The target is a PIN domain-containing protein from Methylobacterium, and the sequence used here may be a single domain of it.

Target sequence: MIGIDTNVLLRYALDDDTGQSPRAETLLESQDRSAEPAFVNLVVLIEFVWTLTRQDGFRKADVIAMLDALLASRVIMLADRSAVAAAVEAWRTGKAGFQDYLIGCLNQERGLRTTFTFDAVAAKHPSFSPMPA

Starting design, an 81-residue minibinder: SPLADLLVEALVDEIEELVEAAGGDLDALSKIRGNIVQRIFSLRVKYGLDEELLIALDEVAERVKARMEEIFEEVEEAAAQ

Co-folded model of the target and the binder:
Amino acid sequence: MIGIDTNVLLRYALDDDTGQSPRAETLLESQDRSAEPAFVNLVVLIEFVWTLTRQDGFRKADVIAMLDALLASRVIMLADRSAVAAAVEAWRTGKAGFQDYLIGCLNQERGLRTTFTFDAVAAKHPSFSPMPA
Amino acid sequence: SPLADLLVEALVDEIEELVEAAGGDLDALSKIRGNIVQRIFSLRVKYGLDEELLIALDEVAERVKARMEEIFEEVEEAAAQ
């Protein structure tokens, strides 16, 4: 099983580089043909989402649809898939950043009682608690 | 392939309608492009790589990309004049 970095995933998703995008496509096609998905860790996933949400022309709903597709993919294997899925569900209606919901959901899956935050928006999600006074 | 031809025709028709509605607004055109990129990515990743479908999606991606590039160039040239 191989891993890919953020730039490989972006070149594949955006198809925006005449040199590198075809190479990313060829790599992922070869992994699907061999029935071995490419691994995407949490650092890559966070960078991917951050890059897309700051890029002109991508709405939040578009990035969520791409995350839903990644969660259902047989070409890509995501680290911590259960926590990622929970974070995507929270982000659909939540106004905090995706990374905030991912922090809370990862900690919840580790069995932590709560995650404390100064972020009033993130604190609305049950996985967080506001800082004590 | 007949599947590719159907997908290209339907998507190109949708793009032409959206571009007319955008009226040369570069921000609206950028959002149209981003949505299409997302839709193609989501299909390729979700359904795996059925060879006929993959070839069709690659043809769609190339034709749509070329058409969008033409439109952006035309709008930018008009704005620079």
């Amino acid at each position: 099983m191989i891993g890919i970095d953020t730039n490989v995933l972006l070149r594949y998703a955006l198809d925006d580089d005449t040199g590198q995008s075809p190479r990313a496509e060829t790599l992922l096609e070869s992994q699907d043909r061999s029935a071995e998905p490419a691994f995407v860790n949490l650092v890559v996933l966070i960078e991917f989402v951050w890059t897309l949400t700051r890029q002109d022309g991508f709405r939040k709903a578009d990035v969520i649809a791409m995350l839903d597709a990644l969660l259902a993919s047989r070409v890509i294997m995501l680290a911590d898939r259960s926590a990622v899925a929970a974070a995507v569900e929270a982000w659909r209606t939540g106004k905090a950043g995706f990374q905030d919901y991912l922090i809370g959901c990862l900690n919840q899956e580790r069995g932590l009682r709560t995650t404390f935050t100064f972020d009033a928006v993130a604190a609305k999600h049950p996985s967080f608690s506001p800082m004590p006074a | 392939s007949p599947l590719a031809d159907l997908l290209v025709e339907a998507l190109v028709d949708e793009i032409e309608e959206l571009v007319e509605a955008a009226g040369g607004d570069l921000d609206a055109l950028s959002k149209i492009r981003g949505n299409i990129v997302q839709r193609i990515f989501s299909l390729r990743v979700k359904y795996g790589l059925d060879e006929e479908l993959l070839i069709a999606l690659d043809e769609v991606a190339e034709r749509v990309k070329a058409r969008m590039e033409e439109i952006f160039e035309e709008v930018e040239e008009a704005a620079a004049q």

The site is largely helical. Target residues Tyr12, Ala13, Leu14, Phe58, Met66, Ala69 and Leu70 form a mostly nonpolar surface, accompanied by the acidic Asp15, Glu25, Glu29 and Asp62 and by a loop carrying Ser73, Arg74 and Val75. The binder meets it with its second and third helices and the loop between them. All structures and effects on binding described here are computed by a prediction model, and none has been measured in the laboratory. Each candidate is made from and compared with the working design, the best one up to that point.

## Candidate 1: Q38I/L54N

Q38I/L54N is predicted to be very harmful. In the starting design, binder Gln38 on helix 2 lies against target Asp62, Ala65 and Met66, while binder Leu54 on helix 3 touches target Glu29. With a branched nonpolar side chain at 38 and a small polar one at 54, the binder cannot be placed reliably. Neither replacement can be blamed individually.

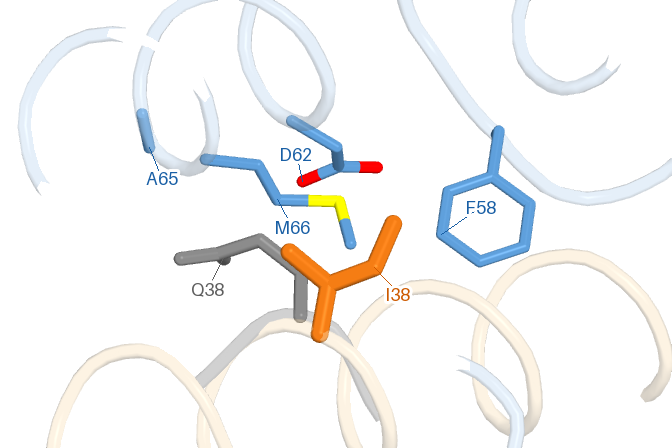
Q38I laid onto the earlier pose near target Phe58, Asp62, Ala65 and Met66, with the old side chain gray, the new one orange and target residues blue. Throughout, dashed lines are the polar contacts of just the one model drawn; only those that persist from model to model count as bonds in the text.

## Candidate 2: K31E/Q38I

K31E/Q38I ranks far worse than the starting design, and its binding mode is uncertain. Binder Lys31 originally rests against target Gly57 and Arg59. Glutamate could in principle pair with that arginine, but no benefit shows. Suspicion falls on Q38I, shared with the previous candidate, although neither pair isolates it.

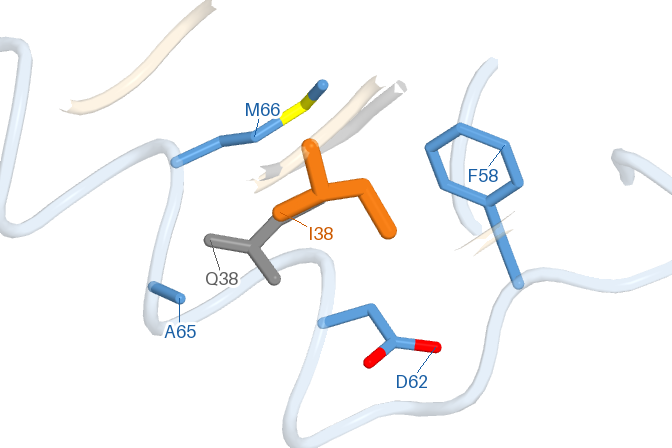
Q38I beside target Phe58, Asp62, Ala65 and Met66.

## Candidate 3: L49A

With L49A, predicted affinity is much lower. Leu49, in the binder's loop, touches target Glu29 and Asp32 and makes a backbone hydrogen bond to the latter. The alanine variant has no dependable placement, suggesting that the starting design relies on this leucine to settle one edge of its interface.

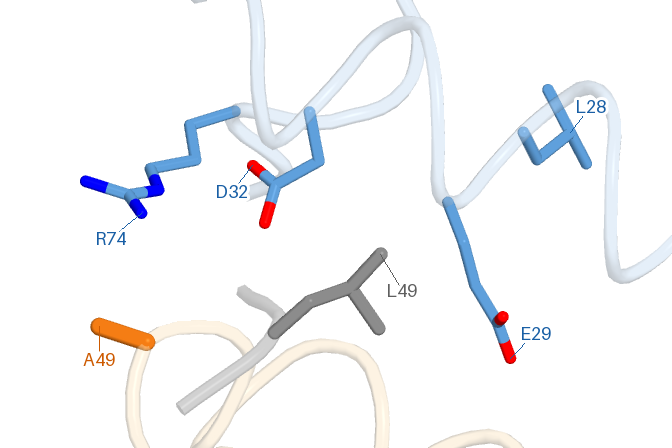
L49A laid onto the earlier pose, with target Leu28, Glu29, Asp32 and Arg74.

## Candidate 4: R44M

The R44M candidate is predicted to bind far more weakly. Binder Arg44 on helix 2 lies against target Tyr12 and forms salt bridges with Glu25 and Glu29. Methionine keeps a long, flexible chain but has no charge, and no convincing complex emerges. The salt bridges are probably the important loss.

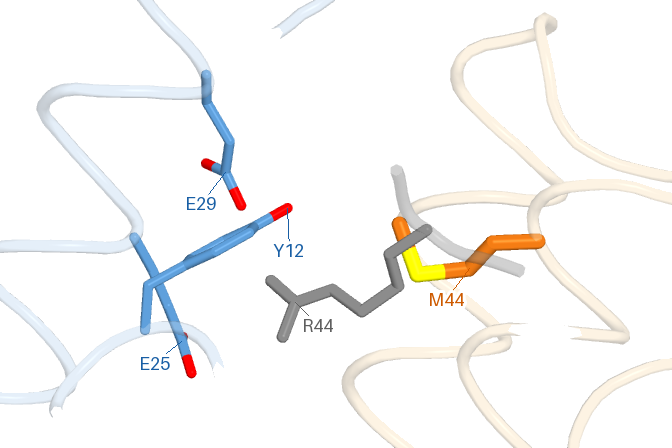
R44M laid onto the earlier pose, with target Tyr12, Glu25 and Glu29.

## Candidate 5: Q38N

Q38N ranks far worse. Asparagine retains the amide of binder Gln38 but is one carbon shorter, and the binder's position becomes uncertain. Glutamine's reach may be needed to lie along target Ala65 and Met66 while bringing a polar tip to Asp62.

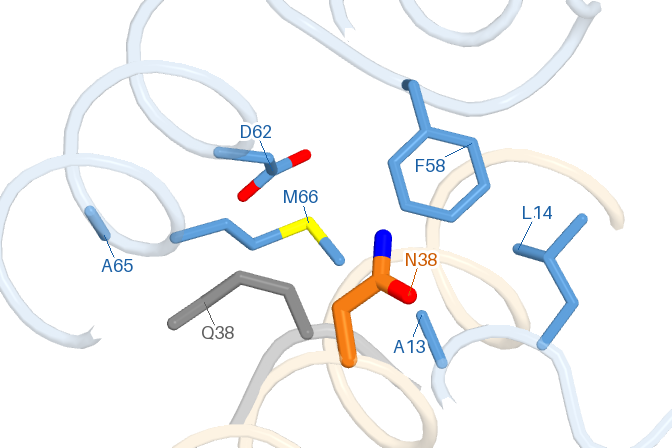
Q38N laid onto the earlier pose, with target residues including Asp62, Ala65 and Met66.

## Candidate 6: L54R

L54R is predicted to be helpful and enters the working design. Binder Leu54 offered only nonpolar contact to target Glu29, whereas arginine keeps the contact and adds a salt bridge. This apparently outweighs the nearby positive charge of target Arg33, which now pairs with binder Glu51.

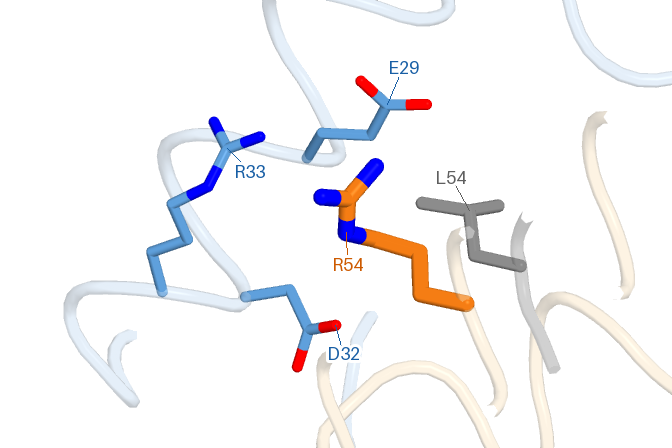
L54R beside target Glu29, Asp32 and Arg33.

## Candidate 7: R44D

Predicted affinity is much lower with R44D. In the working design, binder Arg44 contacts target Tyr12 and pairs with Glu25. Aspartate is shorter and would face that glutamate with a like charge, and the model finds no reliable arrangement. Together with R44M, this points to a need for positive charge here.

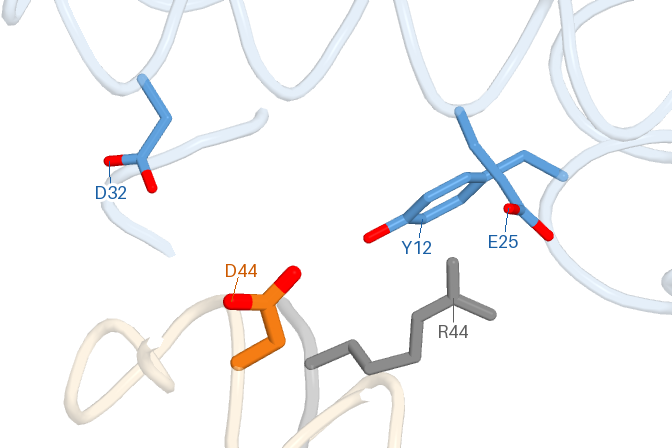
R44D laid onto the earlier pose, with target Tyr12, Glu25 and Asp32.

## Candidate 8: K46M

K46M ranks better and is carried forward. Binder Lys46, late in helix 2, only grazes target Ala69 and Ala72, while methionine settles against Ala69. An uncharged chain likely suits this small nonpolar surface better than one ending in an amine.

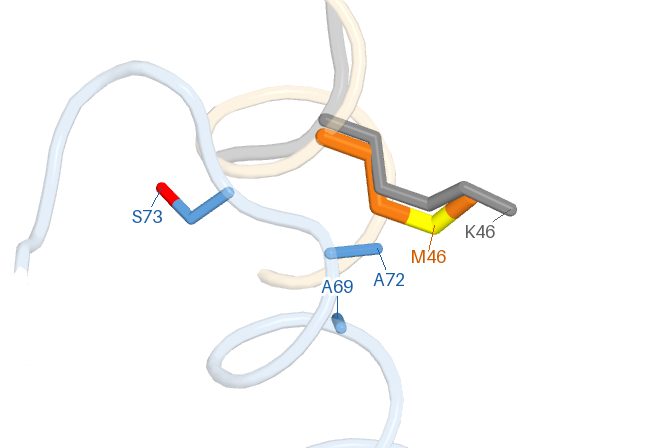
K46M beside target Ala69, Ala72 and Ser73.

## Candidate 9: V45D

V45D is predicted to be severely harmful. Binder Val45 on helix 2 sits against target Ala69 and Ser73, with backbone hydrogen bonds to Ser73 and Arg74. The variant cannot be positioned with confidence, plausibly because aspartate would have to shed water to occupy a spot suited to a nonpolar group.

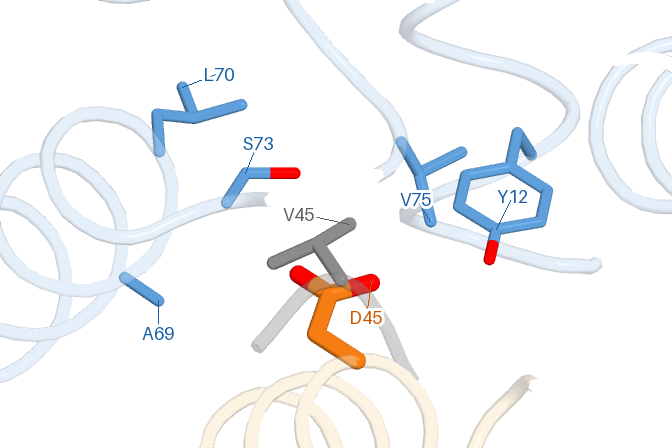
V45D laid onto the earlier pose, with target Tyr12, Ala69, Leu70, Ser73 and Val75.

## Candidate 10: F41V

With F41V, the binder is predicted to bind much more weakly. Its Phe41 on helix 2 spans target Tyr12, Ala13, Met66 and Leu70, the hydrophobic centre of the site. Valine is also nonpolar but probably too small to fill that space, and the complex is no longer well defined.

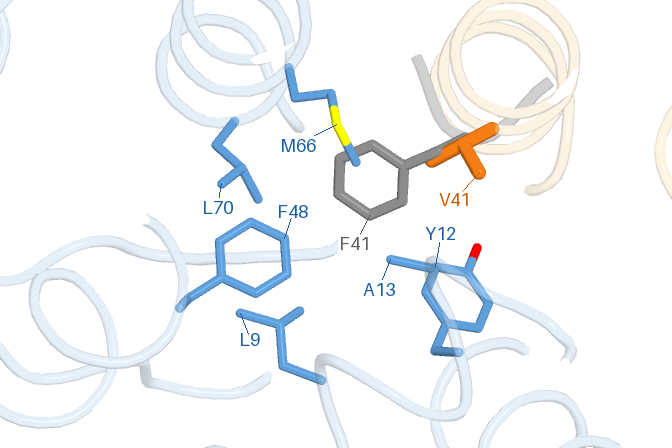
F41V laid onto the earlier pose, with target Leu9, Tyr12, Ala13, Phe48, Met66 and Leu70.

## Candidate 11: R54E

R54E ranks worse, so arginine stays. Binder Glu54 still touches target Glu29, but like charges now replace the salt bridge. Binder Glu51 also loses its pairing with target Arg33, while binder Leu49 gains contact with target Glu29. The charge reversal is the likeliest cause of the decline.

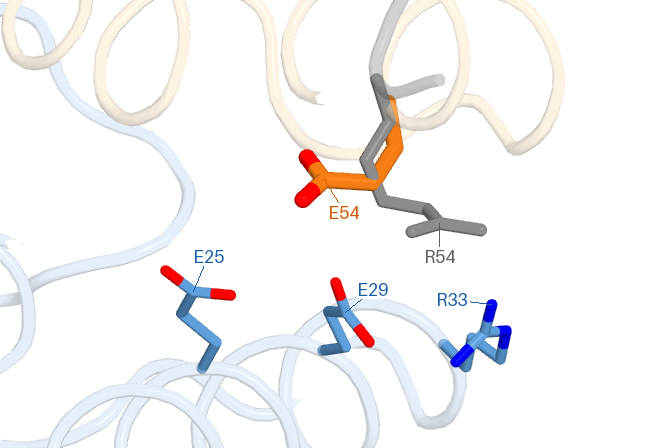
R54E beside target Glu25, Glu29 and Arg33.

## Candidate 12: S42L

S42L is predicted to be very harmful. Binder Ser42 on helix 2 makes only faint contact with target Ala65, Met66 and Ala69. Leucine would match their nonpolar character, yet it leaves the binder without a trustworthy placement. There may simply be too little room for it between the helices.

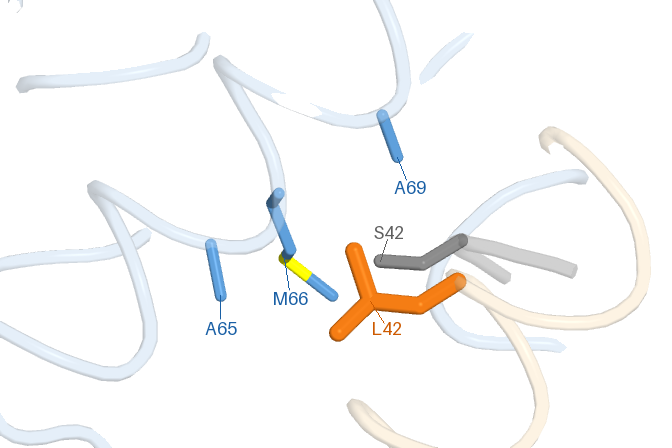
S42L beside target Ala65, Met66 and Ala69.

## Candidate 13: L49R/R54Q

For L49R/R54Q, predicted affinity is far lower. Binder position 49 gives up its backbone hydrogen bond to target Asp32, and the new arginine lies against the like-charged target Arg74. Binder Gln54 loses the salt bridge to target Glu29 and merely brushes Asp32. Both changes look unfavorable, and their shares cannot be separated.

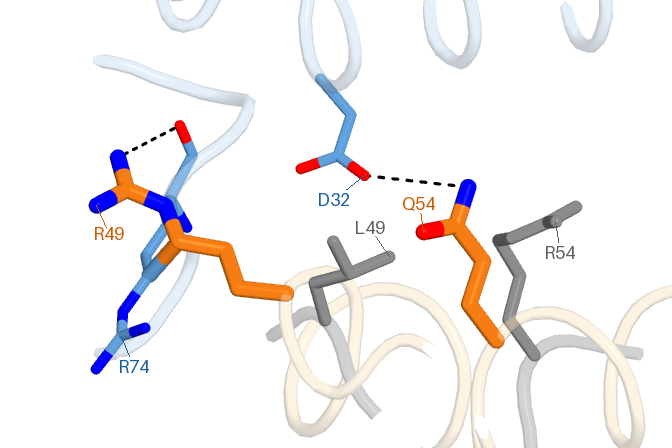
L49R/R54Q near target Asp32 and Arg74, with the old binder laid onto the new pose.

## Candidate 14: D58K

The D58K candidate is predicted to bind much more tightly and becomes the working design. Binder Asp58 on helix 3 held a negative charge near target Glu29, whereas lysine lies against target Glu25 and forms a salt bridge with it. Binder Arg44 also regains its bridge to target Glu29. Turning repulsion into attraction seems to outweigh the lost links from binder Leu49 to target Asp32 and from binder Glu51 to target Arg33.

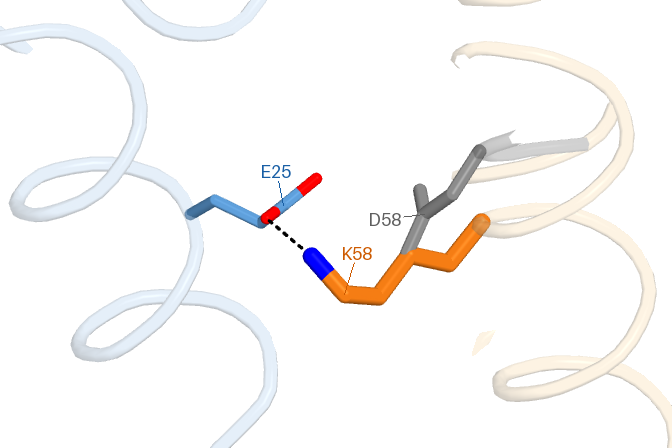
D58K beside target Glu25.

## Candidate 15: V37I/L49A

V37I/L49A ranks worse and is not kept. On binder helix 2, Ile37 touches target Leu14 and Phe58 just as valine does. Binder Leu49 by now rests on target Ser34, Arg74 and Val75, while alanine scarcely reaches Arg74. Elsewhere, binder Lys58 switches from target Glu25 to Glu29, and binder Arg54 gains a bridge to target Asp32. Either the thinner loop contact or the rearranged charges could contribute.

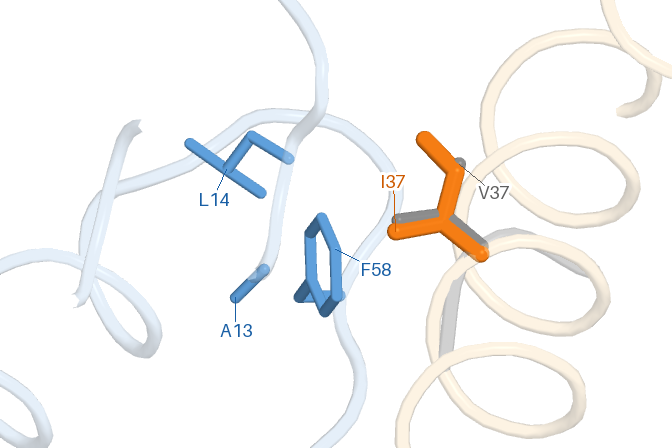
V37I beside target Ala13, Leu14 and Phe58.

## Candidate 16: V37I

V37I alone is predicted to be harmless, ranking about level with the working design, which keeps valine. Both side chains contact target Leu14 and Phe58, so the extra carbon appears tolerated. This implicates L49A, alone or in combination, in the previous result.

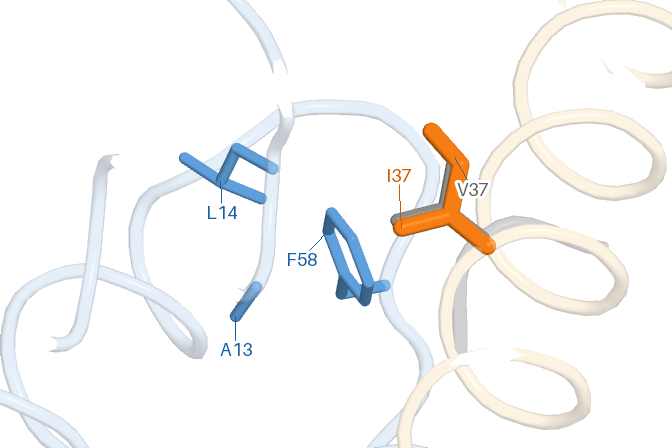
V37I as a single replacement, with target Ala13, Leu14 and Phe58.

## Candidate 17: L26P/L49A

L26P/L49A is predicted to be helpful, and both replacements are carried forward. Binder position 26 on helix 2 has no lasting target contact as either residue, and Ala49 only skims target Ser34, Arg74 and Val75, where leucine made fuller contact. Elsewhere, binder Phe41 gains contact with target Phe48, and binder Arg54 hydrogen-bonds to target Gln31.

Contacts at the replaced positions do not explain the gain. Since the other candidates containing L49A rank worse, proline may be adjusting the start of the helix and how the binder sits, but it is not tested alone.

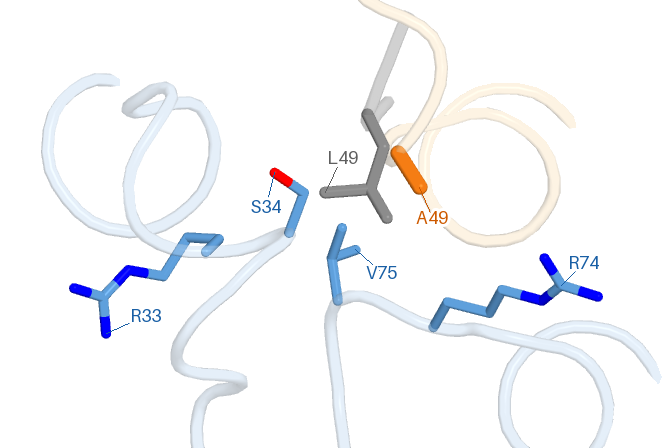
L49A beside target Arg33, Ser34, Arg74 and Val75.

## Candidate 18: M46L

M46L leaves predicted affinity essentially unchanged, and methionine stays. Binder Leu46 keeps the contact with target Ala69 and adds Ala72, while binder Phe41 loses target Phe48. Either nonpolar side chain seems adequate here.

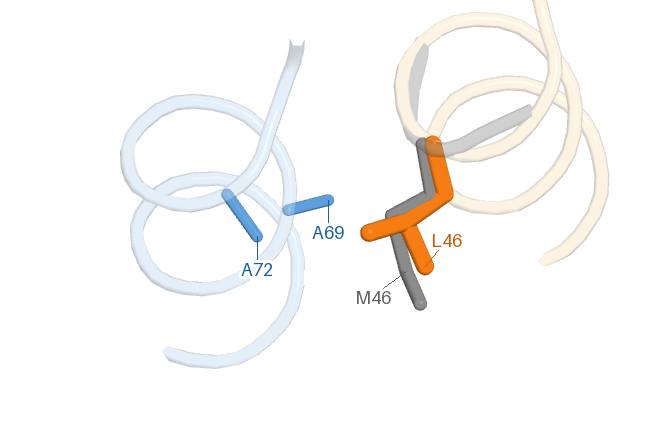
M46L beside target Ala69 and Ala72.

## The resulting design

The best design overall is candidate 17, which carries L26P/K46M/L49A/L54R/D58K relative to the start. It ranks far better than the starting design, and its interface is predicted with confidence.

Final sequence: SPLADLLVEALVDEIEELVEAAGGDPDALSKIRGNIVQRIFSLRVMYGADEELRIALKEVAERVKARMEEIFEEVEEAAAQ

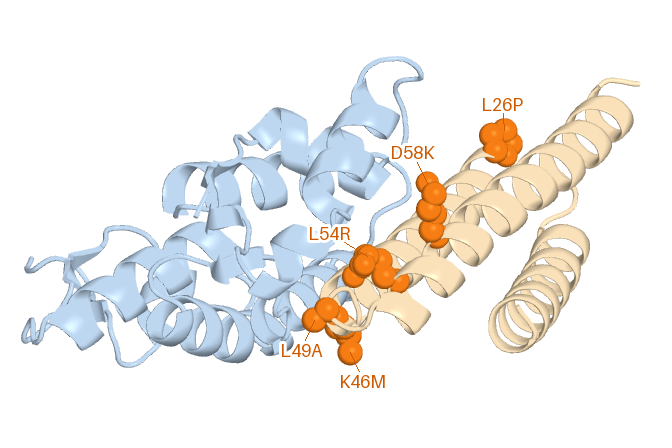
The whole final complex, with the target pale blue, the binder pale orange and the side chains that differ from the start as orange spheres.

## What this target wants

The predictions favor a helix with a closely fitted nonpolar face. Binder Phe41 supplies a large ring against target Tyr12, Ala13, Phe48, Met66 and Leu70. Around it, the binder does well with valine or isoleucine at 37, valine at 45, and methionine or leucine at 46. Position 42 appears to need a small side chain, and position 38 favors glutamine, which hydrogen-bonds to target Asp62 in the final model.

Toward the target's acidic Glu25 and Glu29, the predictions favor long, positively charged binder residues: Arg44, Arg54 and Lys58. Binder Asn35 and Lys65 add polar links to target Asp62 and Asp15 respectively, though neither is varied here.

The binder changes predicted to be worth avoiding are shrinking Phe41, shortening Gln38, adding bulk at 42, removing the charge at 44, and placing an acid at 44, 45, 54 or 58. Position 49 depends on its context: alanine ranks better than leucine only when accompanied by Pro26, so the predictions support keeping those two together.